A binder for this site has to reconcile oily and charged chemistry on one largely helical surface. Leucine, methionine and valine side chains lie among acidic and other polar ones, so covering the former risks stripping water from the latter without supplying a partner in its place. The target is a DUF4404 family protein from Methylothermaceae, possibly just one domain of it, and the binder is a 113-residue nanobody. Every structure and change in binding described here comes from a computer model's assessment of predicted interfaces, with nothing measured.

Target sequence: MSEESKRRLSEGLARLQAELENLEADEATRQRLGDLARRVERQLEAGGEESHDSLLKELEAELLRFEVEHPRLTAILNDIMVALANMGI

Starting nanobody: DVQLQASGGGSVQAGGSLRLSCVASQNISGVFVMGWYRQVPGSQRERVALIVGRRIDYAGSVEGRFTISRDNAKNSIYLQMNNLKPEDSAVYYCRAAFGEYYWGQGTQVTVSS

Computed backbone of the complex, before any changes:
């Protein structure tokens, strides 16, 4: 697991947290994304839980739930998924 | 500046096939989210097929008939459309996440009965 991947994940997390503060979405969507953000944060703190693949699958599922109405959020989640995938190798 | 150029549209009789291509001006190897959408005049764009990482999702109306794919070496995203129906007639757009979630230019598909 590289320091560059951790840095990119941390940047993605910060962008996600900022976007969630201003996101216009229903409460259920906001709760699920907030939970995912906390799970990403735990990955950074714990130094690499062996469940990167599980978190990736849940991020993929969440993206499928919200429509293309949230393009900035979609781009942020794309970058987080890229960082997680690179860390899992 | 990212460009997405869709092509491969055209006219075909019902039951026919078309393959749409979307060529990106940048490397797509680091793109996890990409898809195809369609729009008829007076309606909102409808999601047709989406790649999200290793998952692929299809609209129910096209499942079993359409296949989305990517070729990283050619910076391309494809939509194979088989057993086309008149209700598949629309302008088709591709979309991909390159730090932003960009739309491509559309390509017209017309299916006659």
């Amino acid at each position: 697991m590289s320091e560059e991947s951790k840095r990119r994940l941390s940047e993605g997390l910060a962008r996600l947290q900022a976007e969630l503060e201003n996101l216009e979405a229903d409460e259920a969507t906001r709760q699920r994304l907030g939970d995912l953000a906390r799970r990403v944060e735990r990955q950074l703190e714990a130094g690499g839980e062996e469940s990167h693949d599980s978190l990736l699958k849940e991020l993929e599922a969440e993206l499928l739930r919200f429509e293309v109405e949230h393009p900035r959020l979609t781009a942020i989640l794309n970058d987080i998924m890229v960082a997680l995938a690179n860390m899992g190798i | 500046d990212v460009q997405l150029q869709a092509s491969g549209g055209g006219s075909v009789q019902a039951g026919g096939s078309l393959r749409l291509s979307c060529v990106a001006s940048q490397n797509i190897s680091g793109v996890f989210v990409m898809g195809w959408y369609r729009q008829v005049p007076g309606s909102q764009r409808e999601r047709v097929a989406l790649i999200v990482g290793r998952r692929i999702d299809y609209a129910g109306s096209v499942e079993g008939r359409f296949t989305i794919s990517r070729d990283n070496a050619k910076n391309s995203i494809y939509l194979q459309m088989n057993n086309l129906k008149p209700e598949d007639s629309a302008v088709y757009y591709c979309r991909a996440a390159f730090g932003e979630y960009y739309w491509g230019q559309g390509t017209q598909v017309t299916v006659s009965s």

Residues are numbered sequentially along each chain, without an antibody numbering scheme. Substitutions are always in the binder, and each mutant is built from the best design so far and compared with it.

## Mutant 1: G53->R

The binder's G53, in CDR2, only grazes the target's E60. In the model, G53->R appears to boost binding, and it is carried forward. The arginine lies against the target's L56 and E60 and forms a salt bridge with E60. It probably helps by offering both a hydrocarbon stem for the leucine and a positive tip for the acid.

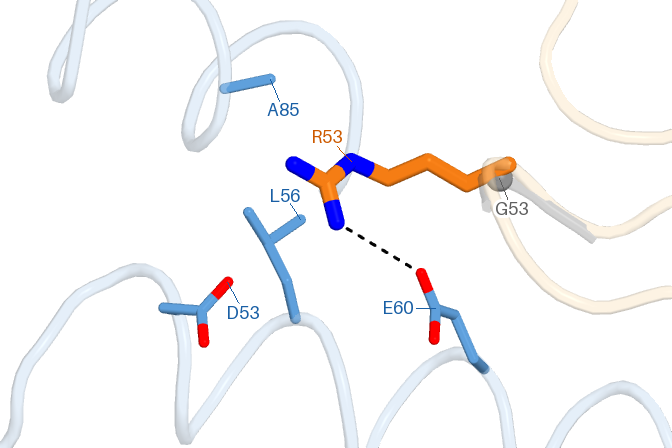
G53->R near the target's D53, L56 and E60, with the old side chain gray, the new one orange and target residues blue. Only one of the repeated predictions is pictured each time, with dashes for its possible hydrogen bonds; the text follows the consensus of the predictions, so the two can differ.

## Mutant 2: V31->N, L50->W, R53->K

V31 in CDR1 brushes the target's N78. In CDR2, L50 rests on the target's E67, and R53 pairs with its E60. The thing to know about this trio is that it is predicted to weaken the interaction severely, so it is dropped. The model cannot place the mutant reliably. Tryptophan may be too bulky, but the three effects cannot be separated.

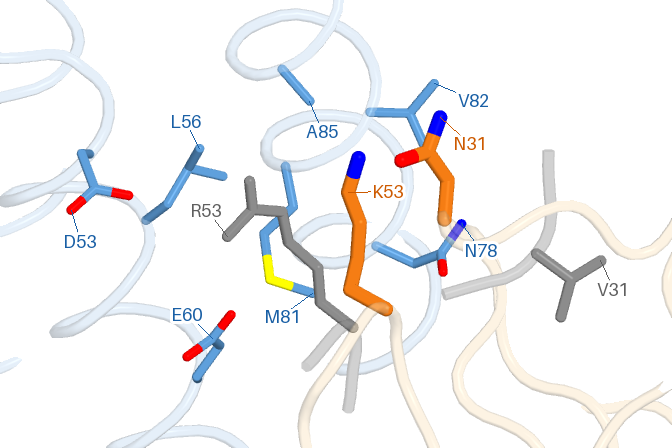
R53->K and V31->N laid onto the earlier design's pose, near the target's L56, E60 and N78.

## Mutant 3: L50->F

This substitution changes only L50, which touches the target's E67. L50->F is probably indistinguishable in predicted binding from the best design so far, and leucine stays. The ring keeps E67 and also reaches the target's L64, so an added contact need not bring a gain.

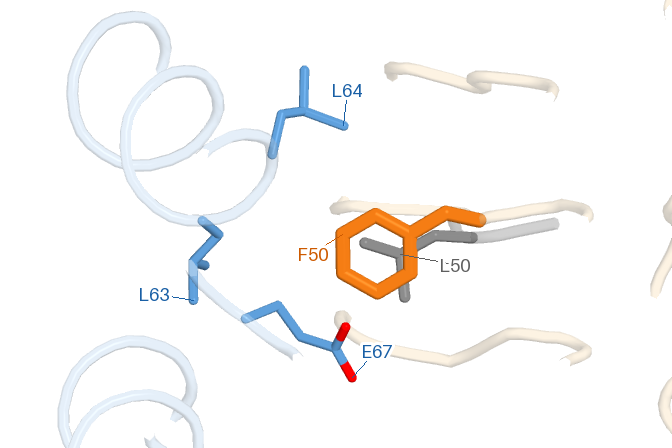
L50->F beside the target's L63, L64 and E67.

## Mutant 4: V52->R

V52 in CDR2 nestles among the target's E60, L63, L64 and M81. The V52->R mutation badly compromises predicted affinity and is discarded. No dependable complex emerges. Despite the nearby acid, this spot is mostly hydrophobic, and a long, charged side chain probably cannot fit it.

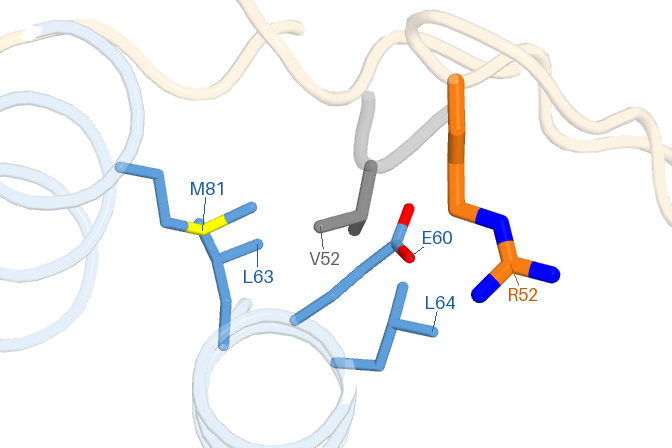
V52->R among the target's E60, L63, L64 and M81.

## Mutant 5: G99->A

G99 in CDR3 skims the target's R15, A75 and D79. With G99->A introduced, computed affinity holds steady, and glycine is retained. Alanine makes only glancing contact with A75, suggesting that its methyl group finds little to bury.

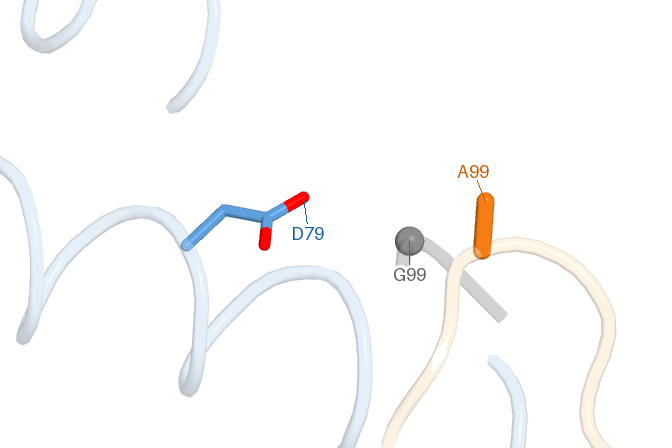
G99->A near the target's D79.

## Mutant 6: L50->I

Here L50, against the target's E67, becomes its branched isomer. By the model's estimate, L50->I appears to be neutral, and it is not adopted. Isoleucine also touches E67, so the position seems to tolerate modest changes in hydrophobic shape.

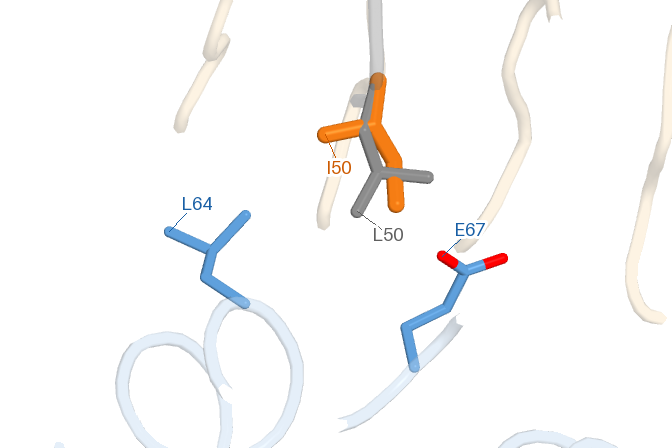
L50->I beside the target's L64 and E67.

## Mutant 7: A97->N

A97 in CDR3 sits against the target's N78. The point to take from A97->N is that it greatly weakens the modelled interaction, so alanine stays. The binder's placement becomes uncertain. Asparagine could in principle hydrogen-bond to N78, but there may be room for little more than a methyl group.

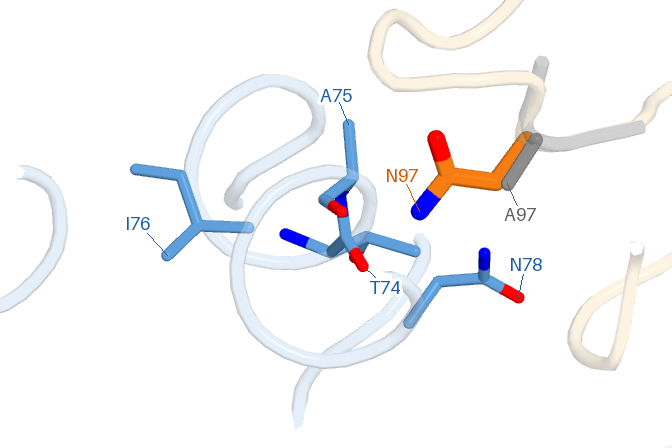
A97->N laid onto the earlier design's pose, near the target's T74, A75 and N78.

## Mutant 8: E100->K

E100 in CDR3 has only slight contact with the target's A75. The charge reversal E100->K is predicted to bind about as well as the best design so far, and is not kept. Lysine likewise grazes A75, while the binder's framework R47 loses contact with the target's V68. In this design, neither charge seems to have an important partner.

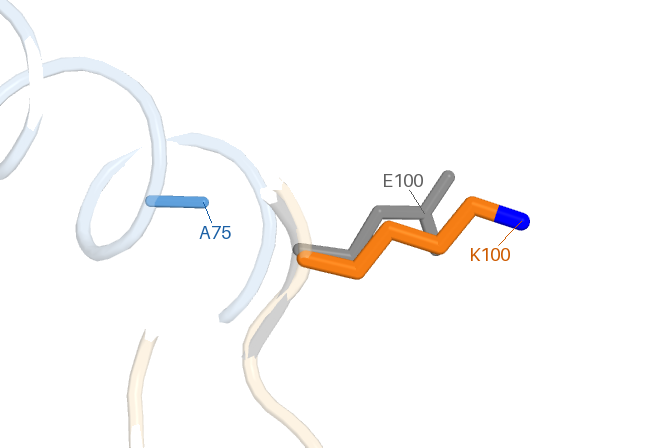
E100->K near the target's A75.

## Mutant 9: F32->Y, V52->F, R54->L

F32 in CDR1 covers the target's M81, V82 and A85 and has a backbone hydrogen bond to its N78. V52 fills the spot by the target's L63 and L64, and R54 in CDR2 forms a salt bridge with the target's D53. Together these mutations sharply compromise predicted affinity and are set aside. No trustworthy structure results. Crowding at either hydrophobic contact, or the lost charge pair, could be responsible.

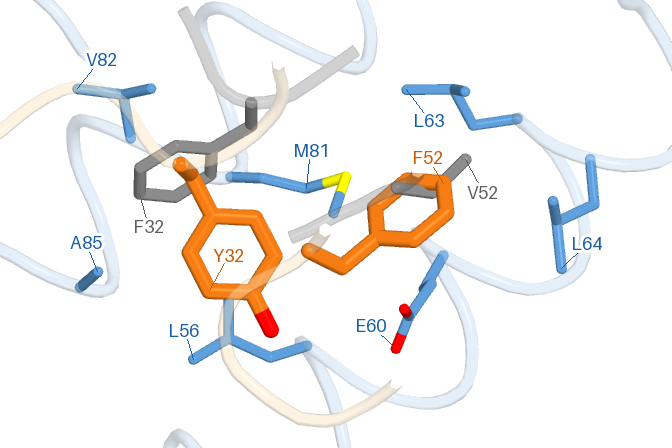
F32->Y and V52->F near the target's L63, L64, M81, V82 and A85.

## Mutant 10: V33->Q, D57->L, R95->F

V33 in CDR1 contacts the target's T74 and N78, with a backbone hydrogen bond to the latter. D57 in CDR2 meets the target's L64, and R95 in CDR3 lightly touches its E67, V68 and P71. With these substitutions introduced, computed affinity falls steeply, and none is kept. The model finds no convincing arrangement. Glutamine may disturb the fit around N78, though no substitution is tested alone.

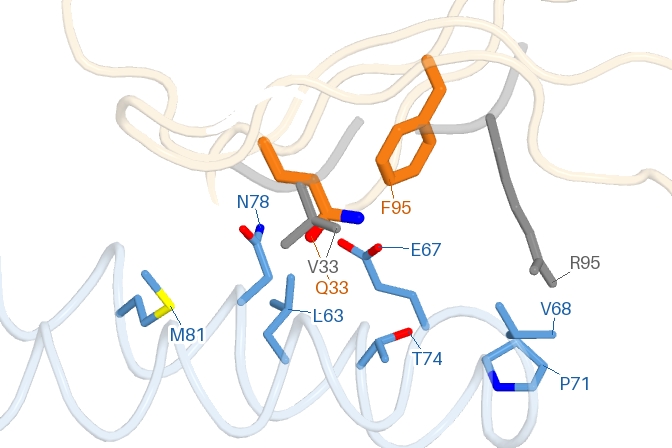
V33->Q and R95->F near the target's E67, V68, P71, T74 and N78.

## Mutant 11: R53->G, A97->F

R53 touches the target's L56 and E60, while A97 abuts its N78. In the model, this pair appears to compromise binding heavily, and it is rejected. The docking is no longer reliable. Because the starting design docks with glycine at 53, the large ring at 97 is the stronger suspect, consistent with A97->N.

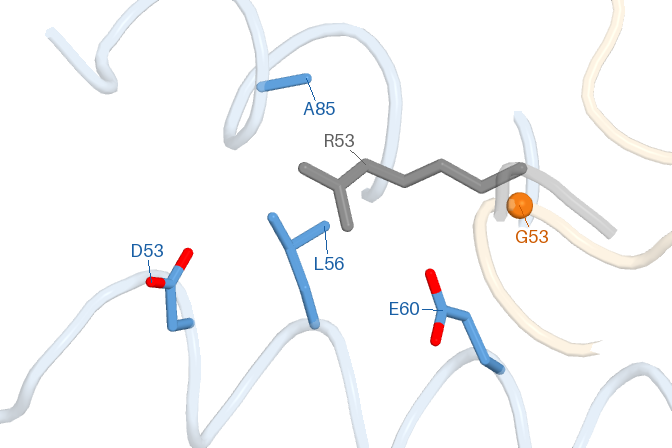
R53->G near the target's D53, L56 and E60.

## Mutant 12: V31->S, L50->Y

V31 is in faint contact with the target's N78, and L50 leans on its E67. What matters about this pair is that it is predicted to strengthen the interaction, making it the best design so far. S31 still only brushes N78, while Y50 now lies against the target's L64. Elsewhere, the binder's R47 loses a hydrogen bond to the target's L64 backbone and its contact with V68, and the binder's Y101 loses a hydrogen bond to E67.

These contacts do not explain the gain. Phenylalanine also reached L64 without benefit, so the tyrosine hydroxyl, the serine or both may matter.

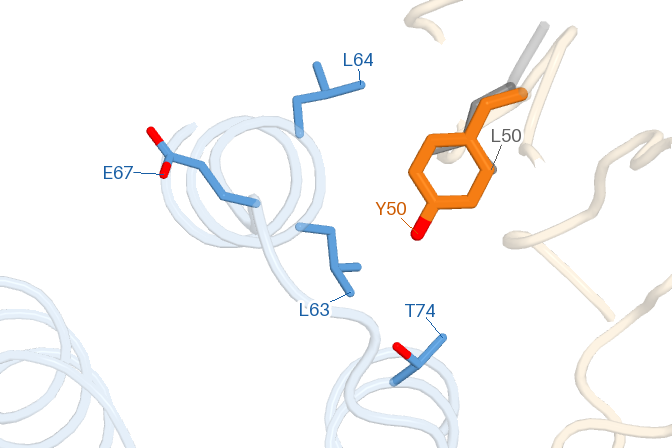
L50->Y near the target's L63, L64, E67 and T74.

## Mutant 13: G30->N, R53->H, G99->D

G30 in CDR1 skims the target's N78 and V82. R53 holds its salt bridge to the target's E60, and G99 now has a backbone hydrogen bond to the target's R15. This combination is predicted to be tighter than the best design so far, and replaces it.

N30 gains a backbone hydrogen bond to N78 and settles against V82. H53 keeps contact with the target's L56 and hydrogen-bonds to E60, which gains a salt bridge with the binder's R54. D99 only grazes the target's R15 and A75. Better anchoring of CDR1 and CDR2 is a plausible reason, but the credit belongs to the set.

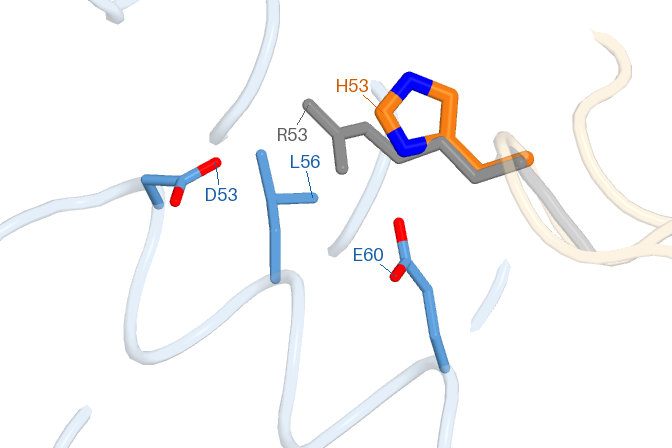
R53->H beside the target's D53, L56 and E60.

## Mutant 14: N30->G, H53->G

N30 engages the target's N78 and V82, and H53 its L56 and E60. The double mutation compromises predicted affinity and is not carried forward. Both glycines make only marginal contact. The binder's V33 also loses its close fit against N78, and V52 its contact with the target's M81. One or both removed side chains may therefore help seat their neighbors.

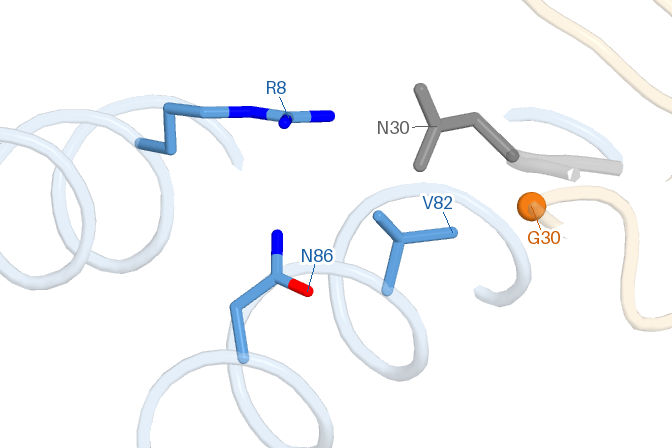
N30->G near the target's R8, V82 and N86.

## Mutant 15: Y50->L, A97->L, D99->S

Y50 touches the target's L64, A97 meets its N78, and D99 brushes its R15 and A75. With all three substitutions introduced, modelled affinity drops sharply, and they are discarded. The complex cannot be predicted with confidence. Leucine at 50 was tolerated earlier, so crowding at 97 is again a likely, though unisolated, cause.

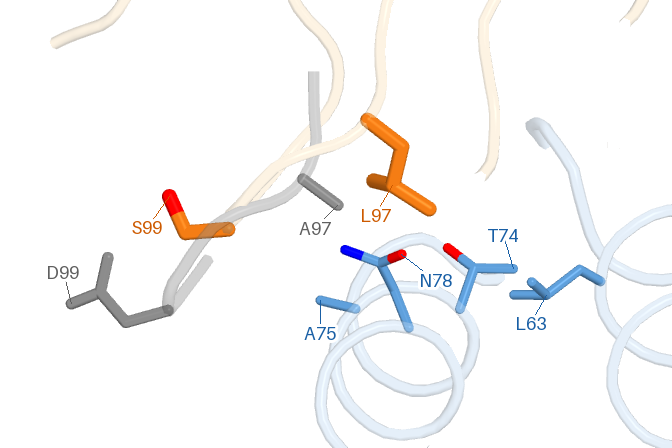
A97->L and D99->S near the target's T74, A75 and N78.

## Mutant 16: F32->P

F32 spans the target's M81, V82 and A85, and its backbone bonds to the target's N78. By the model's estimate, F32->P appears to compromise binding severely, so phenylalanine stays. No reliable binding mode remains. Proline removes the aromatic ring, lacks a backbone NH and restricts the loop, any of which could undo this contact.

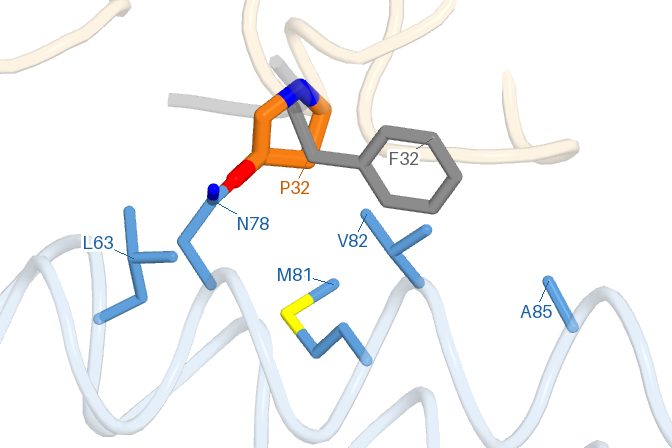
F32->P near the target's N78, M81, V82 and A85.

## Mutant 17: N30->F, F32->M, Y50->F

N30 and F32 both bond to the target's N78 through their backbones and touch its V82, while Y50 meets its L64. The thing to know about these substitutions is that they greatly weaken the predicted interaction, and they are dropped. The model cannot settle on a placement. All three new residues are hydrophobic, which suggests that oiliness is no substitute for fit.

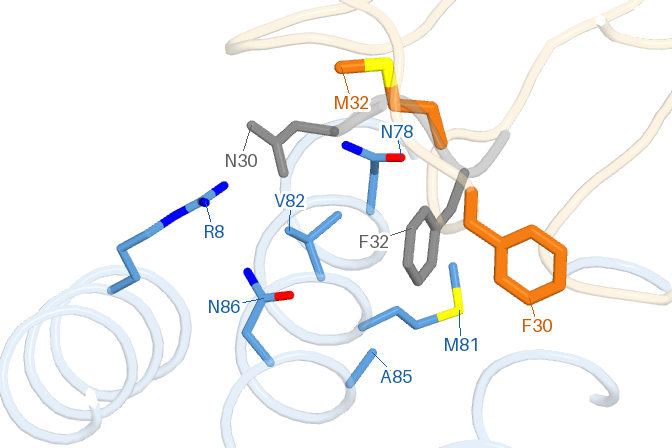
F32->M and N30->F laid onto the earlier design's pose, near the target's N78, M81, V82 and A85.

## Mutant 18: E100->K

E100 still only grazes the target's A75, but the binder now differs from mutant 8's parent at positions 30, 31, 50, 53 and 99. Here E100->K is predicted to be far looser than the best design so far, and is rejected. It yields no credible complex. The contacts do not explain the contrast with mutant 8, a caution against assuming that a neutral result transfers between designs.

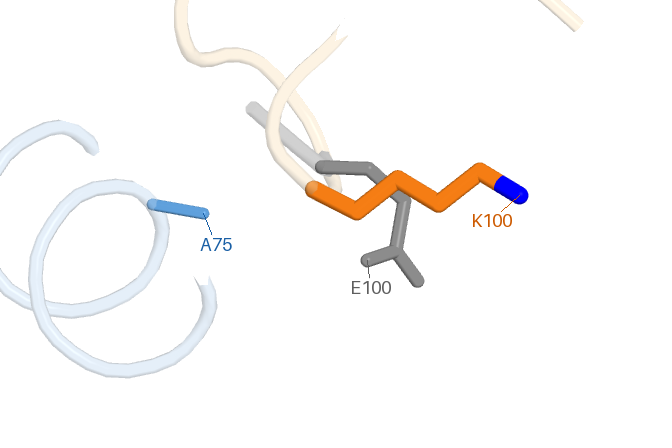
E100->K laid onto the earlier design's pose, near the target's A75.

## Mutant 19: F32->V, R54->I, D99->V

F32 covers the target's M81, V82 and A85, R54 pairs with its D53 and E60, and D99 skims its R15 and A75. The triple mutation drastically compromises computed affinity and is not kept. Its position on the target is uncertain. Losing the ring or the salt bridges could each account for this.

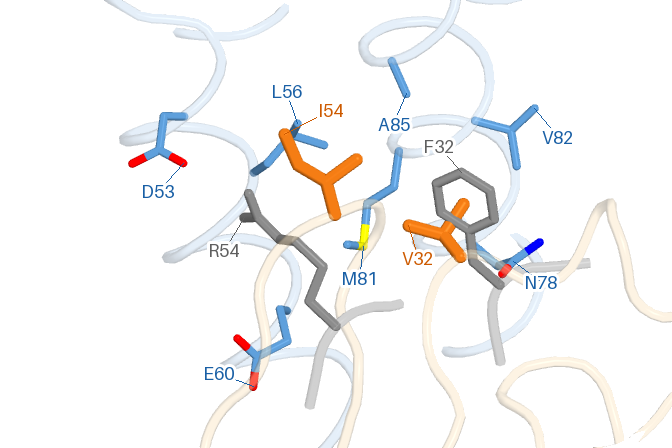
F32->V and R54->I near the target's D53, E60, M81, V82 and A85.

## The best design

Mutant 13 is the best overall, with a confidently modelled interface and far better predicted binding than the start. Its net substitutions are G30->N, V31->S, L50->Y, G53->H and G99->D.

Final sequence: DVQLQASGGGSVQAGGSLRLSCVASQNISNSFVMGWYRQVPGSQRERVAYIVHRRIDYAGSVEGRFTISRDNAKNSIYLQMNNLKPEDSAVYYCRAAFDEYYWGQGTQVTVSS

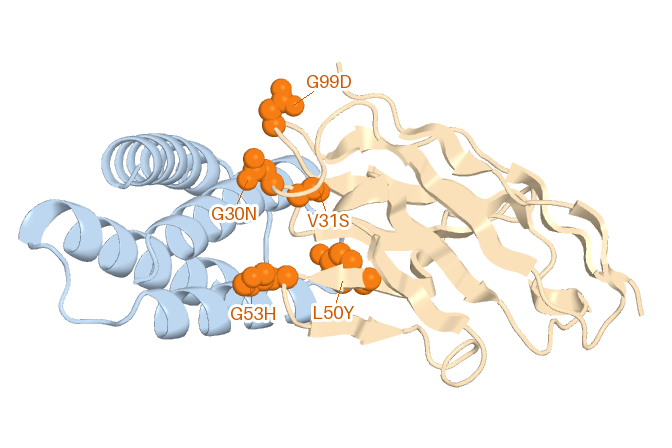
The final complex, with the target pale blue, the binder pale orange and side chains that differ from the start as orange spheres.

## What this target wants

The predictions favor a closely fitted hydrophobic center: the binder's F32 over the target's M81, V82 and A85, a compact V52 by its L63, L64 and M81, and a small A97 against its N78. The backbones of the binder's N30, F32 and V33 hydrogen-bond to that same asparagine. The binder's Y50 and R55 cover the target's L64, and Y101 meets its P71 and T74.

Around this center, the predictions favor positive or hydrogen-bonding partners for the target's acids. Binder position 53 suits arginine or histidine, which reach both L56 and E60, and the binder's R54 pairs with the target's D53 and E60. The final model also has the binder's Y37, R47 and R95 engaging the target's E69, though their contribution is not isolated.

The predictions argue against arginine at 52, proline at 32, anything larger than alanine at 97 and, in the final design, lysine at 100. Other replacements of F32, and hydrophobic replacements of R54, also fare badly, but only in combinations, so those warnings are less certain.